Redesigning an antibody Fv against a Spirochaetia Hpt domain

The surface our antibody covers is mostly helical: a leucine patch, a glycine-rich stretch beside a tyrosine, and a run of histidines and charged side chains. It belongs to an Hpt domain-containing protein from Spirochaetia.

Target sequence: MVPRALPSSSSMKVEISKDLEDLIPGYLDGIRKTVNDYKDFLSRDDWENLRVHGHRMKGSGGGYGFHFLTEKGKQIEDAAKEKDGDSIKAAITELDEYLGTLEIEFVDSEDW

Starting Fv: VH: QVQLQESGPGLVKPSETLSLTCTVSGFSISGRELHWVRQAPGKGLEWLGVIFGSEYTDYNTPFTSRLTISVDTSKNQFSLKLSSVTAADTAVYYCARLRSGGPVHWGQGTLVTVSS VL: EIVLTQSPDFQSVTPKEKVTITCRASQSVDILLHWYQQKPDQSPKLLIKHASTSVSGIPSRFSGSGSGTDFTLTINSLEAEDAATYYCQQGFDYPITFGQGTKLEIK

Backbone model:
């Protein structure tokens, strides 16, 4: 069953280098798995795995051009260090909404 | 079209604060990852930190107590403050886009000398 | 922290020779690796993006290859103007890191 559109109504348009196009489906599948894993880690108060995977998402997000993932990874990493489950829960909700409304445009950027 | 340009004092006294601004044209800095990198004379490139979104920064470990990166989206500028400088902070300072899965842009760099 | 180790640190090279510079990452960076050329008093100049993608305006003698942890920059027929220091940079994880550099000089 496909989730309904998110209440915010805006699609999240992201420009990604076409050099990376073949890698994006696998990357996003891994991200969807990670977001589900956050829910399990949080339910078990597994702050160390929340920190580690938050750090990983923070690192990889912007590397692939998904800056929102970097911001939420930072939020989860920091919140895990403080054992702030409410902040992590909010980030998970926003991540689910983002991934459900994501629209990707592959672009050929010239960097000079 | 895209241009990043560093500006600020070229000479800073020891123990004072080094302050630089990067003025950006050709794209909006809002919501983007924007980086500072430096290079001491004759040395390699050293990443200082990043600002992403309006709220979040991440700093390289040696600089966490002294570095502040901030943004002014109304001027399309972002800034660096490095407190308590010593001669070891003498370097060319670059603002840059280094990630995003896309474009890479560097400013031309500005030399900051720390000397009495 | 992802450490990038370049080899060699320094090489003195005859014009027209093929030059190979390697960059090894301490963990996978996928293809999120860039190569730069830097001459004195200049900002780094992007040569190759995403491990192997050519950059507009860069001579075709420059090429890149690799993925994961092992990357190579190749200059197929060195010209005198290629005397410079070369850096690899990973864009995969924070902190952003650079290789220590490879200085090429012309014999």

None of these binders has been made or assayed, so every structure and binding outcome is a prediction. Numbering runs sequentially along each chain. Each design is built from, and compared with, the best so far, which we call the reference.

We begin with heavy-chain E33F and R99N. The glutamate hydrogen-bonds to target His67; the arginine bonds to the backbone of target Gly59 and lies over Gly62 and Gly63. True or false: this design would outperform the reference.

Prediction: False, it would underperform badly. The phenylalanine meets His67 without a hydrogen bond, the asparagine moves to target Trp112, and heavy-chain Phe52 loses its packing. Either change could be responsible.

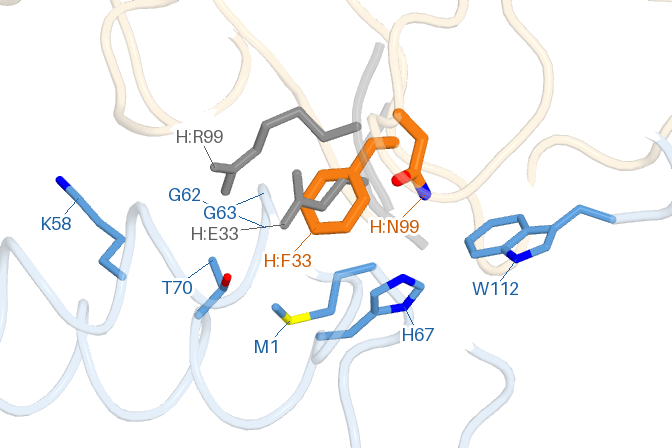
Heavy-chain E33F and R99N near target Gly62, His67 and Trp112, with old side chains gray, new ones orange and target residues blue. Throughout, dashed lines are the polar contacts of just the one model drawn; the discussion ignores those that don't recur across predictions.

Light-chain Leu32 rests against target Leu20, Gly63 and Tyr64, and light-chain Asp93 against target Gly59. What's the verdict on L32T with D93L?

Prediction: Unfavourable, with much weaker binding. No reliable pose emerges, so we can only suspect that the smaller, polar threonine serves this hydrophobic patch poorly.

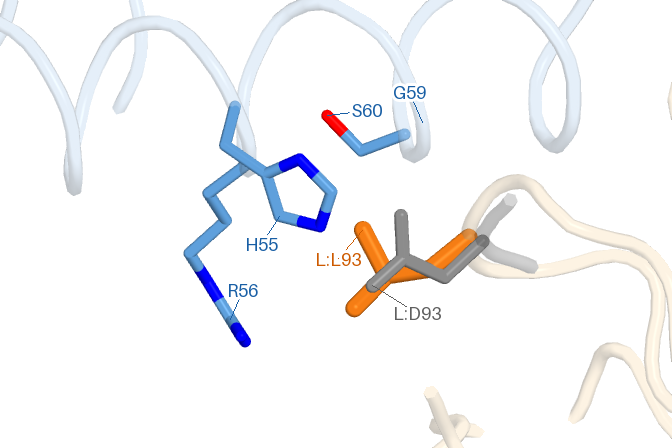
Light-chain D93L near target His55, Arg56, Gly59 and Ser60.

Heavy-chain Ser100 and Gly101 both bond backbone to backbone with target Gly62, the glycine also with target Ser17 and Gly63. Does S100T with G101A disrupt association?

Prediction: Yes, association is disrupted. Those bonds give way to glancing contacts, perhaps because added methyl groups keep the backbones apart.

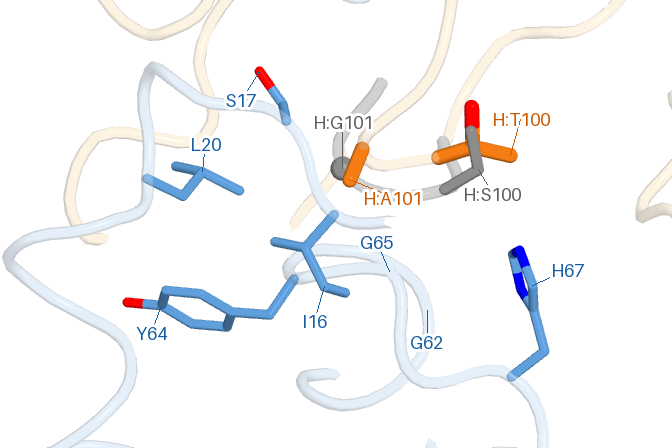
Heavy-chain S100T and G101A near target Ser17, Leu20 and Gly62.

Now take heavy-chain S100M and V104P. The serine has its backbone bond to target Gly62, while the valine has no lasting contact. Would these changes compromise the binder's hold?

Prediction: Unlikely; the hold probably stays about the same, and the reference stands. Methionine keeps the bond and reaches target His67 and Trp112, suggesting that an unbranched side chain fits, though extra contact need not help.

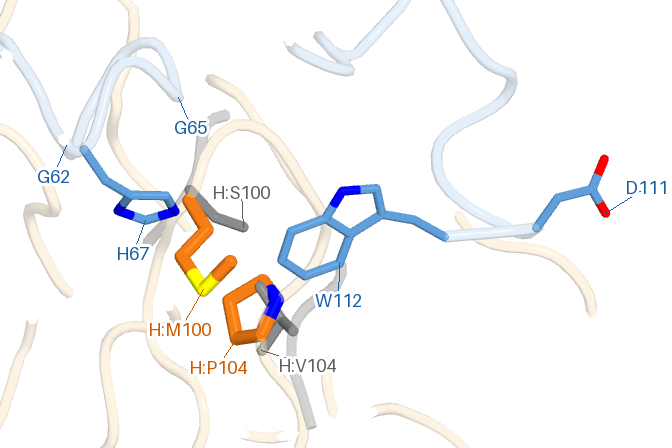
Heavy-chain S100M and V104P near target Gly62, His67 and Trp112.

Heavy-chain Arg32 has no regular partner, and heavy-chain Tyr56 leans on target Glu71 and Lys74. After R32H and Y56F, how well does the antibody bind?

Prediction: Probably better than before, and this becomes the reference. The phenylalanine adds target Thr70, the histidine grazes target His67, and heavy-chain Ser54 gains a hydrogen bond to Glu71. Shedding the hydroxyl may let the ring settle better, but we cannot separate the two changes.

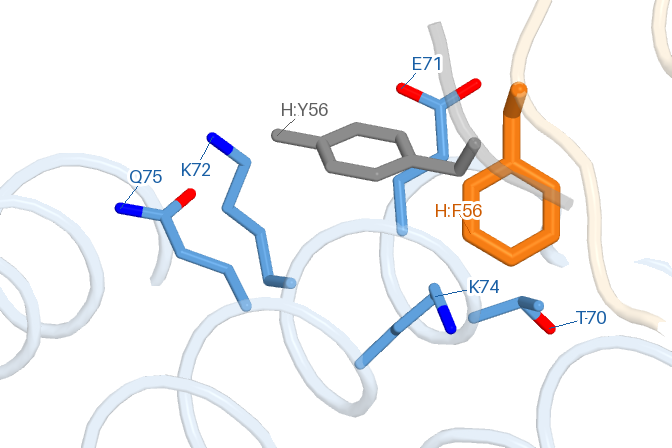
Heavy-chain Y56F near target Thr70, Glu71 and Lys74.

In this reference, heavy-chain Arg99 forms a salt bridge with target Glu15 and lies against Trp112; light-chain Gly91 skims target Gly59 and Gly63. True or false: R99Q with G91L would outperform it.

Prediction: False, it would fall far short. Glutamine only brushes target His67, and leucine gains no firm contact. Lost charge and added bulk are both plausible causes.

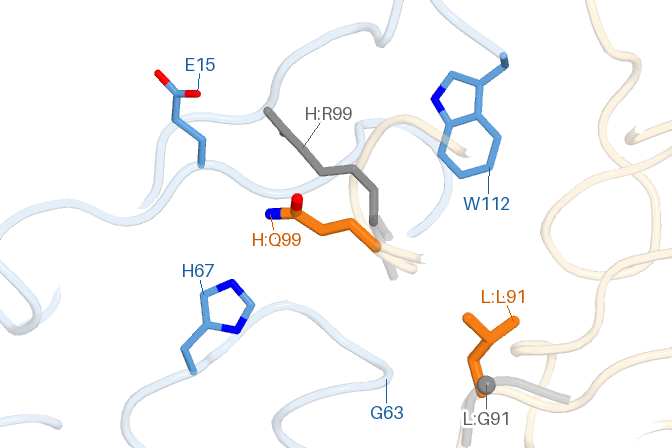
Heavy-chain R99Q and light-chain G91L near target Glu15, Gly63, His67 and Trp112.

Heavy-chain Phe52 covers target His67, Thr70 and Glu71. Light-chain Tyr94 lies along target Lys58, its backbone bonded to His55. What's the verdict on F52S with Y94D?

Prediction: Unfavourable, with weaker binding. The aspartate keeps the tyrosine's partners, but the serine scarcely reaches Glu71, so the missing phenyl ring is a likely contributor.

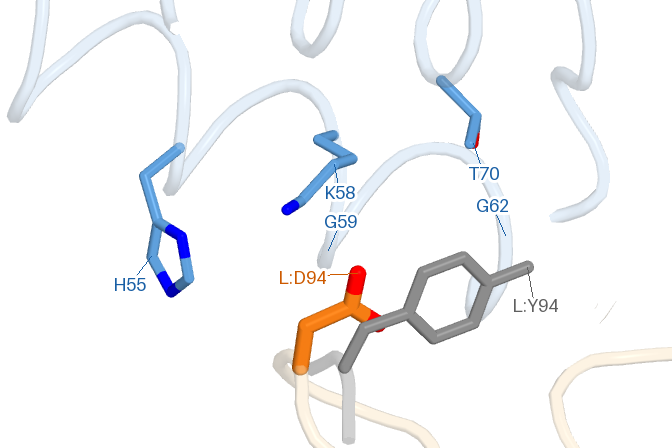
Light-chain Y94D near target His55, Lys58 and Gly59.

Heavy-chain Val104 grazes target Trp112, and light-chain Asp30 hydrogen-bonds to target Tyr64. Does V104I with D30I disrupt association?

Prediction: Yes, severely. Heavy-chain Ile104 has no stable contact, while light-chain Ile30 touches Tyr64 but cannot bond to its hydroxyl. Light-chain Leu32 also loses that tyrosine, so the aspartate may help position its neighbours.

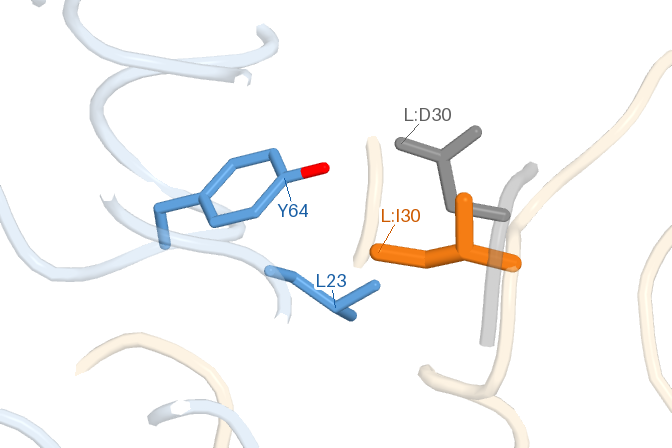
Light-chain D30I near target Leu23 and Tyr64.

Consider two hydrogen bonds: heavy-chain Ser54 to target Glu71, and light-chain Asp93 to target His55. Would S54K with D93Y compromise the hold?

Prediction: Yes, it likely would. Lysine finds no steady partner, and tyrosine spreads over target His55, Arg56 and Gly59. The new packing apparently fails to repay the lost bonds.

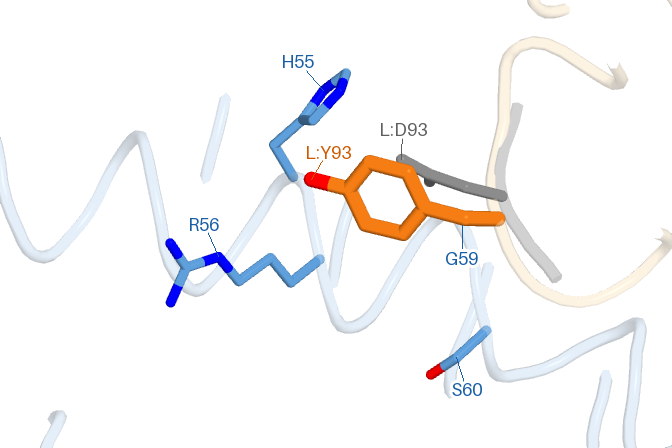
Light-chain D93Y near target His55, Arg56 and Gly59.

Heavy-chain R99N shortens the partner of target Glu15 and Trp112; light-chain L32V shortens that of target Leu20, Gly63 and Tyr64. How well does this design bind?

Prediction: Probably far less well than the reference. The salt bridge disappears and both replacements make only faint contact. Since valine is still hydrophobic, reach may matter as well as chemistry.

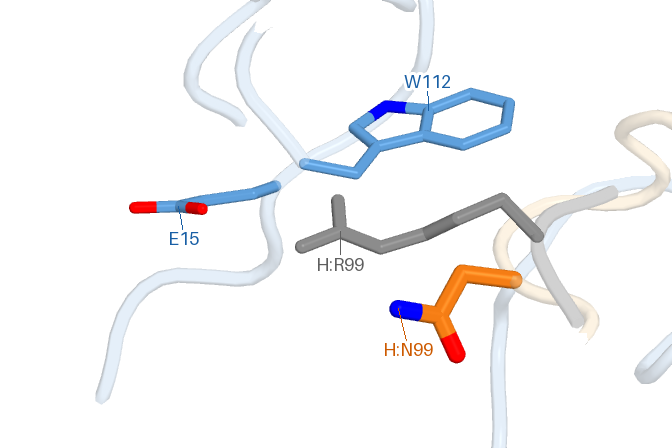
Heavy-chain R99N near target Glu15 and Trp112.

Heavy-chain Asp58 forms salt bridges with target Lys58 and Lys74, while light-chain Tyr94 contacts target His55 and Lys58. True or false: D58N with Y94A would beat the reference.

Prediction: False, it would do much worse. Neutral asparagine loses both bridges, and alanine merely brushes target Gly59. Loosening two holds on Lys58 at once is probably costly.

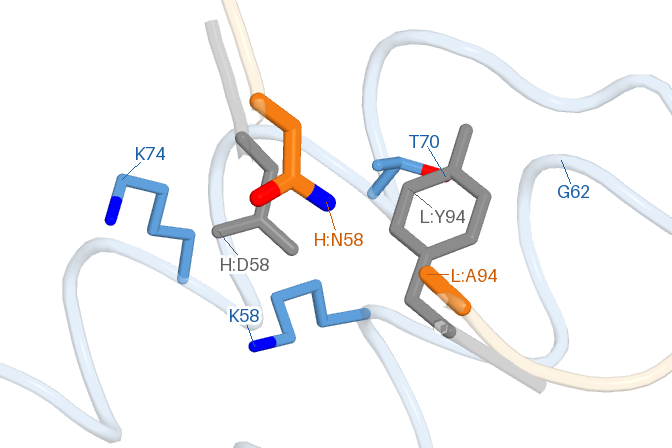
Heavy-chain D58N and light-chain Y94A near target Lys58 and Lys74.

Now pair heavy-chain F52S with light-chain K49M. The phenylalanine sits on target His67, Thr70 and Glu71, the framework lysine on target Ser109. What's the verdict?

Prediction: Unfavourable; binding weakens. The pose shifts, the new serine hydrogen-bonds to His67, and methionine hardly meets Ser109. Both designs with F52S lose ground, which suggests the ring matters.

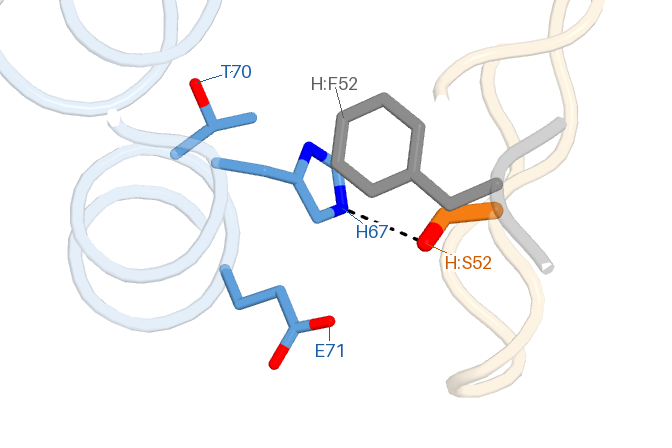
Heavy-chain F52S near target His67, Thr70 and Glu71.

Heavy-chain Gly101 lightly touches target Gly62 and Gly63, and light-chain Asp93 bonds to target His55. Does G101S with D93Q disrupt association?

Prediction: Yes, association suffers. Serine gains hydrogen bonds to target Ser17, but glutamine trades the His55 bond for contact with target Gly59, and heavy-chain Asp58 loses its bridge to target Lys74. The losses seem to outweigh the gain.

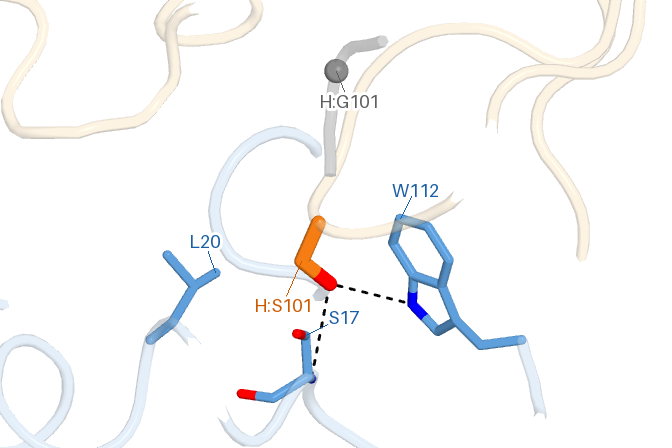
Heavy-chain G101S near target Ser17, Leu20 and Trp112, with the old binder laid onto the new pose.

Heavy-chain Arg99 engages target Glu15 and Trp112, while heavy-chain Gly101 skims target Gly62 and Gly63. Would R99M with G101A compromise the hold?

Prediction: Yes, the hold likely loosens. Methionine just reaches target Ser109, and alanine grazes target Gly65 and Trp112. Length without charge may be insufficient, although the alanine could also be to blame.

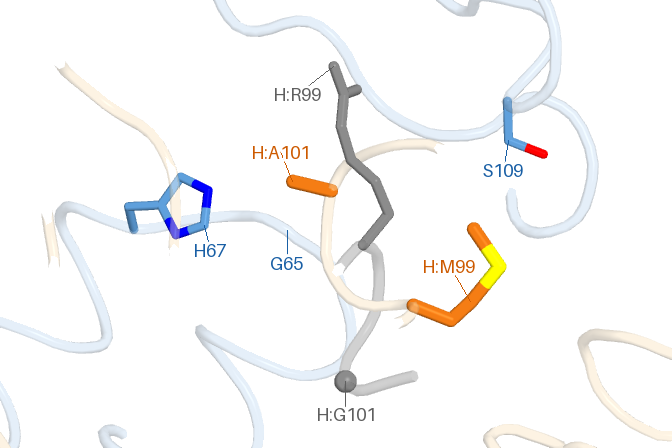
Heavy-chain R99M and G101A near target Gly65, His67 and Ser109, with the old binder superimposed on the new pose.

Heavy-chain Phe56 spans target Thr70, Glu71 and Lys74, and light-chain Lys49 meets target Ser109. After F56H and K49Y, how well does the antibody bind?

Prediction: Probably much less well than before. Histidine keeps only Lys74, and tyrosine turns to target Trp112. Heavy-chain Phe52 and Asp58 also lose contacts, so the smaller, more polar ring may unsettle its loop.

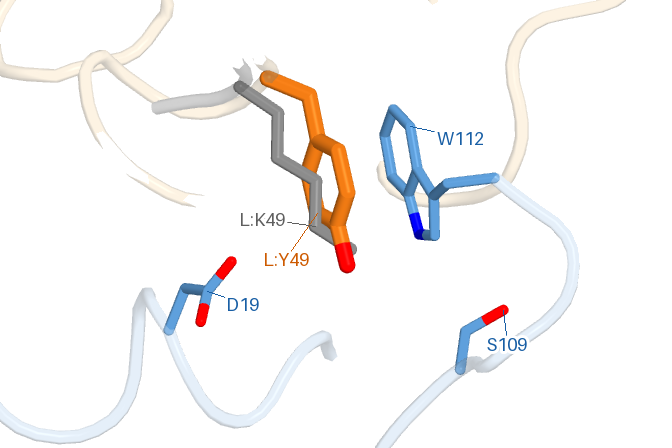
Light-chain K49Y near target Asp19, Ser109 and Trp112.

Heavy-chain R99D reverses the charge facing target Glu15 and Trp112, and heavy-chain H105M replaces a residue with no consistent contact. True or false: this design would outperform the reference.

Prediction: False, it would trail by a wide margin. Methionine picks up Trp112, but aspartate only grazes target His67. An acid cannot pair with Glu15, which may explain part of the loss.

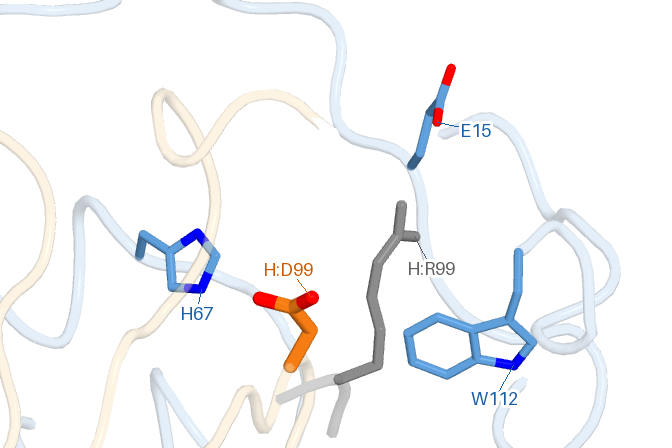
Heavy-chain R99D near target Glu15, His67 and Trp112.

Heavy-chain Ser54 hydrogen-bonds to target Glu71, while heavy-chain Glu55 has no settled partner. What's the verdict on S54D with E55G?

Prediction: Favourable: binding improves, giving a new reference. Aspartate hydrogen-bonds to target His67, which gains heavy-chain Phe56 and loses heavy-chain Glu33 as partners. The new acid sits near the like-charged Glu71, so contacts explain this only partly. Glycine makes no steady contact, but may help by removing a neighbouring charge or freeing the loop.

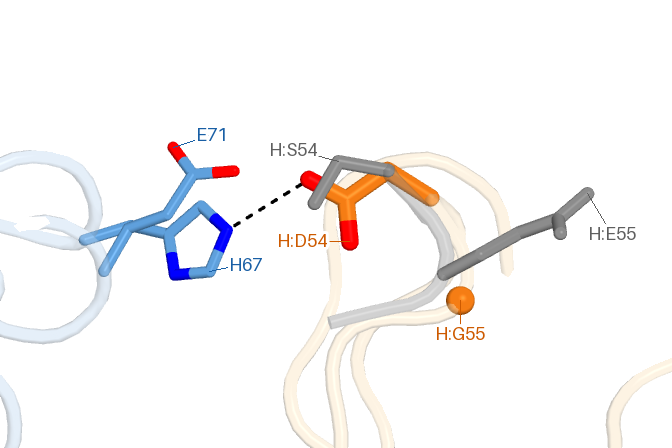
Heavy-chain S54D and E55G near target His67 and Glu71.

Heavy-chain Ser100 now brushes target Leu20, Gly62 and Gly63, and light-chain Tyr94 still holds target His55 and Lys58. Does S100E with Y94R disrupt association?

Prediction: Yes, greatly. Both replacements make only marginal contacts, and the His55 bond goes. Arginine beside Lys58 may be repelled, while glutamate finds no countercharge among the glycines.

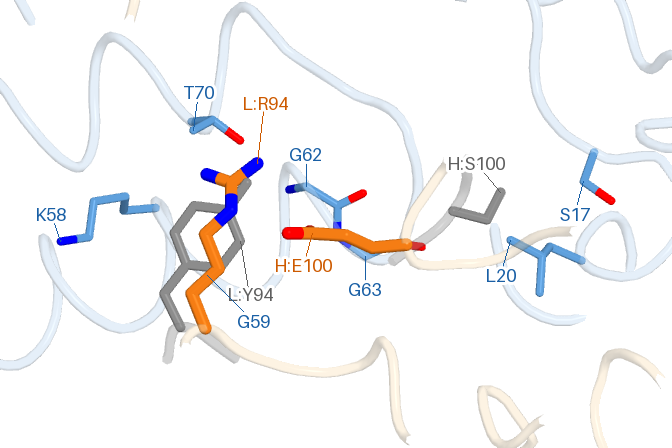
Heavy-chain S100E and light-chain Y94R near target Lys58, Gly62 and Gly63.

The best design overall carries heavy-chain R32H, S54D, E55G and Y56F. It is predicted to bind far better than the start, with a confidently modelled interface.

Final Fv: VH: QVQLQESGPGLVKPSETLSLTCTVSGFSISGHELHWVRQAPGKGLEWLGVIFGDGFTDYNTPFTSRLTISVDTSKNQFSLKLSSVTAADTAVYYCARLRSGGPVHWGQGTLVTVSS VL: EIVLTQSPDFQSVTPKEKVTITCRASQSVDILLHWYQQKPDQSPKLLIKHASTSVSGIPSRFSGSGSGTDFTLTINSLEAEDAATYYCQQGFDYPITFGQGTKLEIK

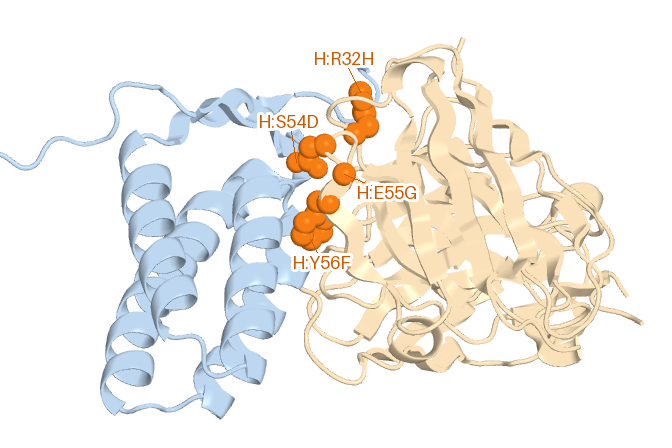
The final complex, with the target pale blue, the binder pale orange and the changed side chains as orange spheres.

So what does this target want? Along its helix from His67 to Lys74, the predictions favour phenyl rings at heavy-chain 52 and 56, and a hydrogen-bonding aspartate at heavy-chain 54 with glycine beside it. They favour an acid at heavy-chain 58 between target Lys58 and Lys74, supported by light-chain Tyr94. Around target Leu20 and Tyr64, they favour a full-length leucine at light-chain 32 and a hydrogen-bond acceptor at light-chain 30. Nearby, light-chain Ile31 covers the target leucines and light-chain His50 and Thr53 bond to target Asp19, though none of these three is varied.

The predictions also favour keeping heavy-chain Arg99, which ends up against target Trp112 along with heavy-chain His32. They discourage enlarging heavy-chain Gly101, shrinking the contacting rings, and trading the polar bonds of light-chain Asp30 or Asp93 for bulk. Because every change comes with a partner, each single-position preference remains an inference.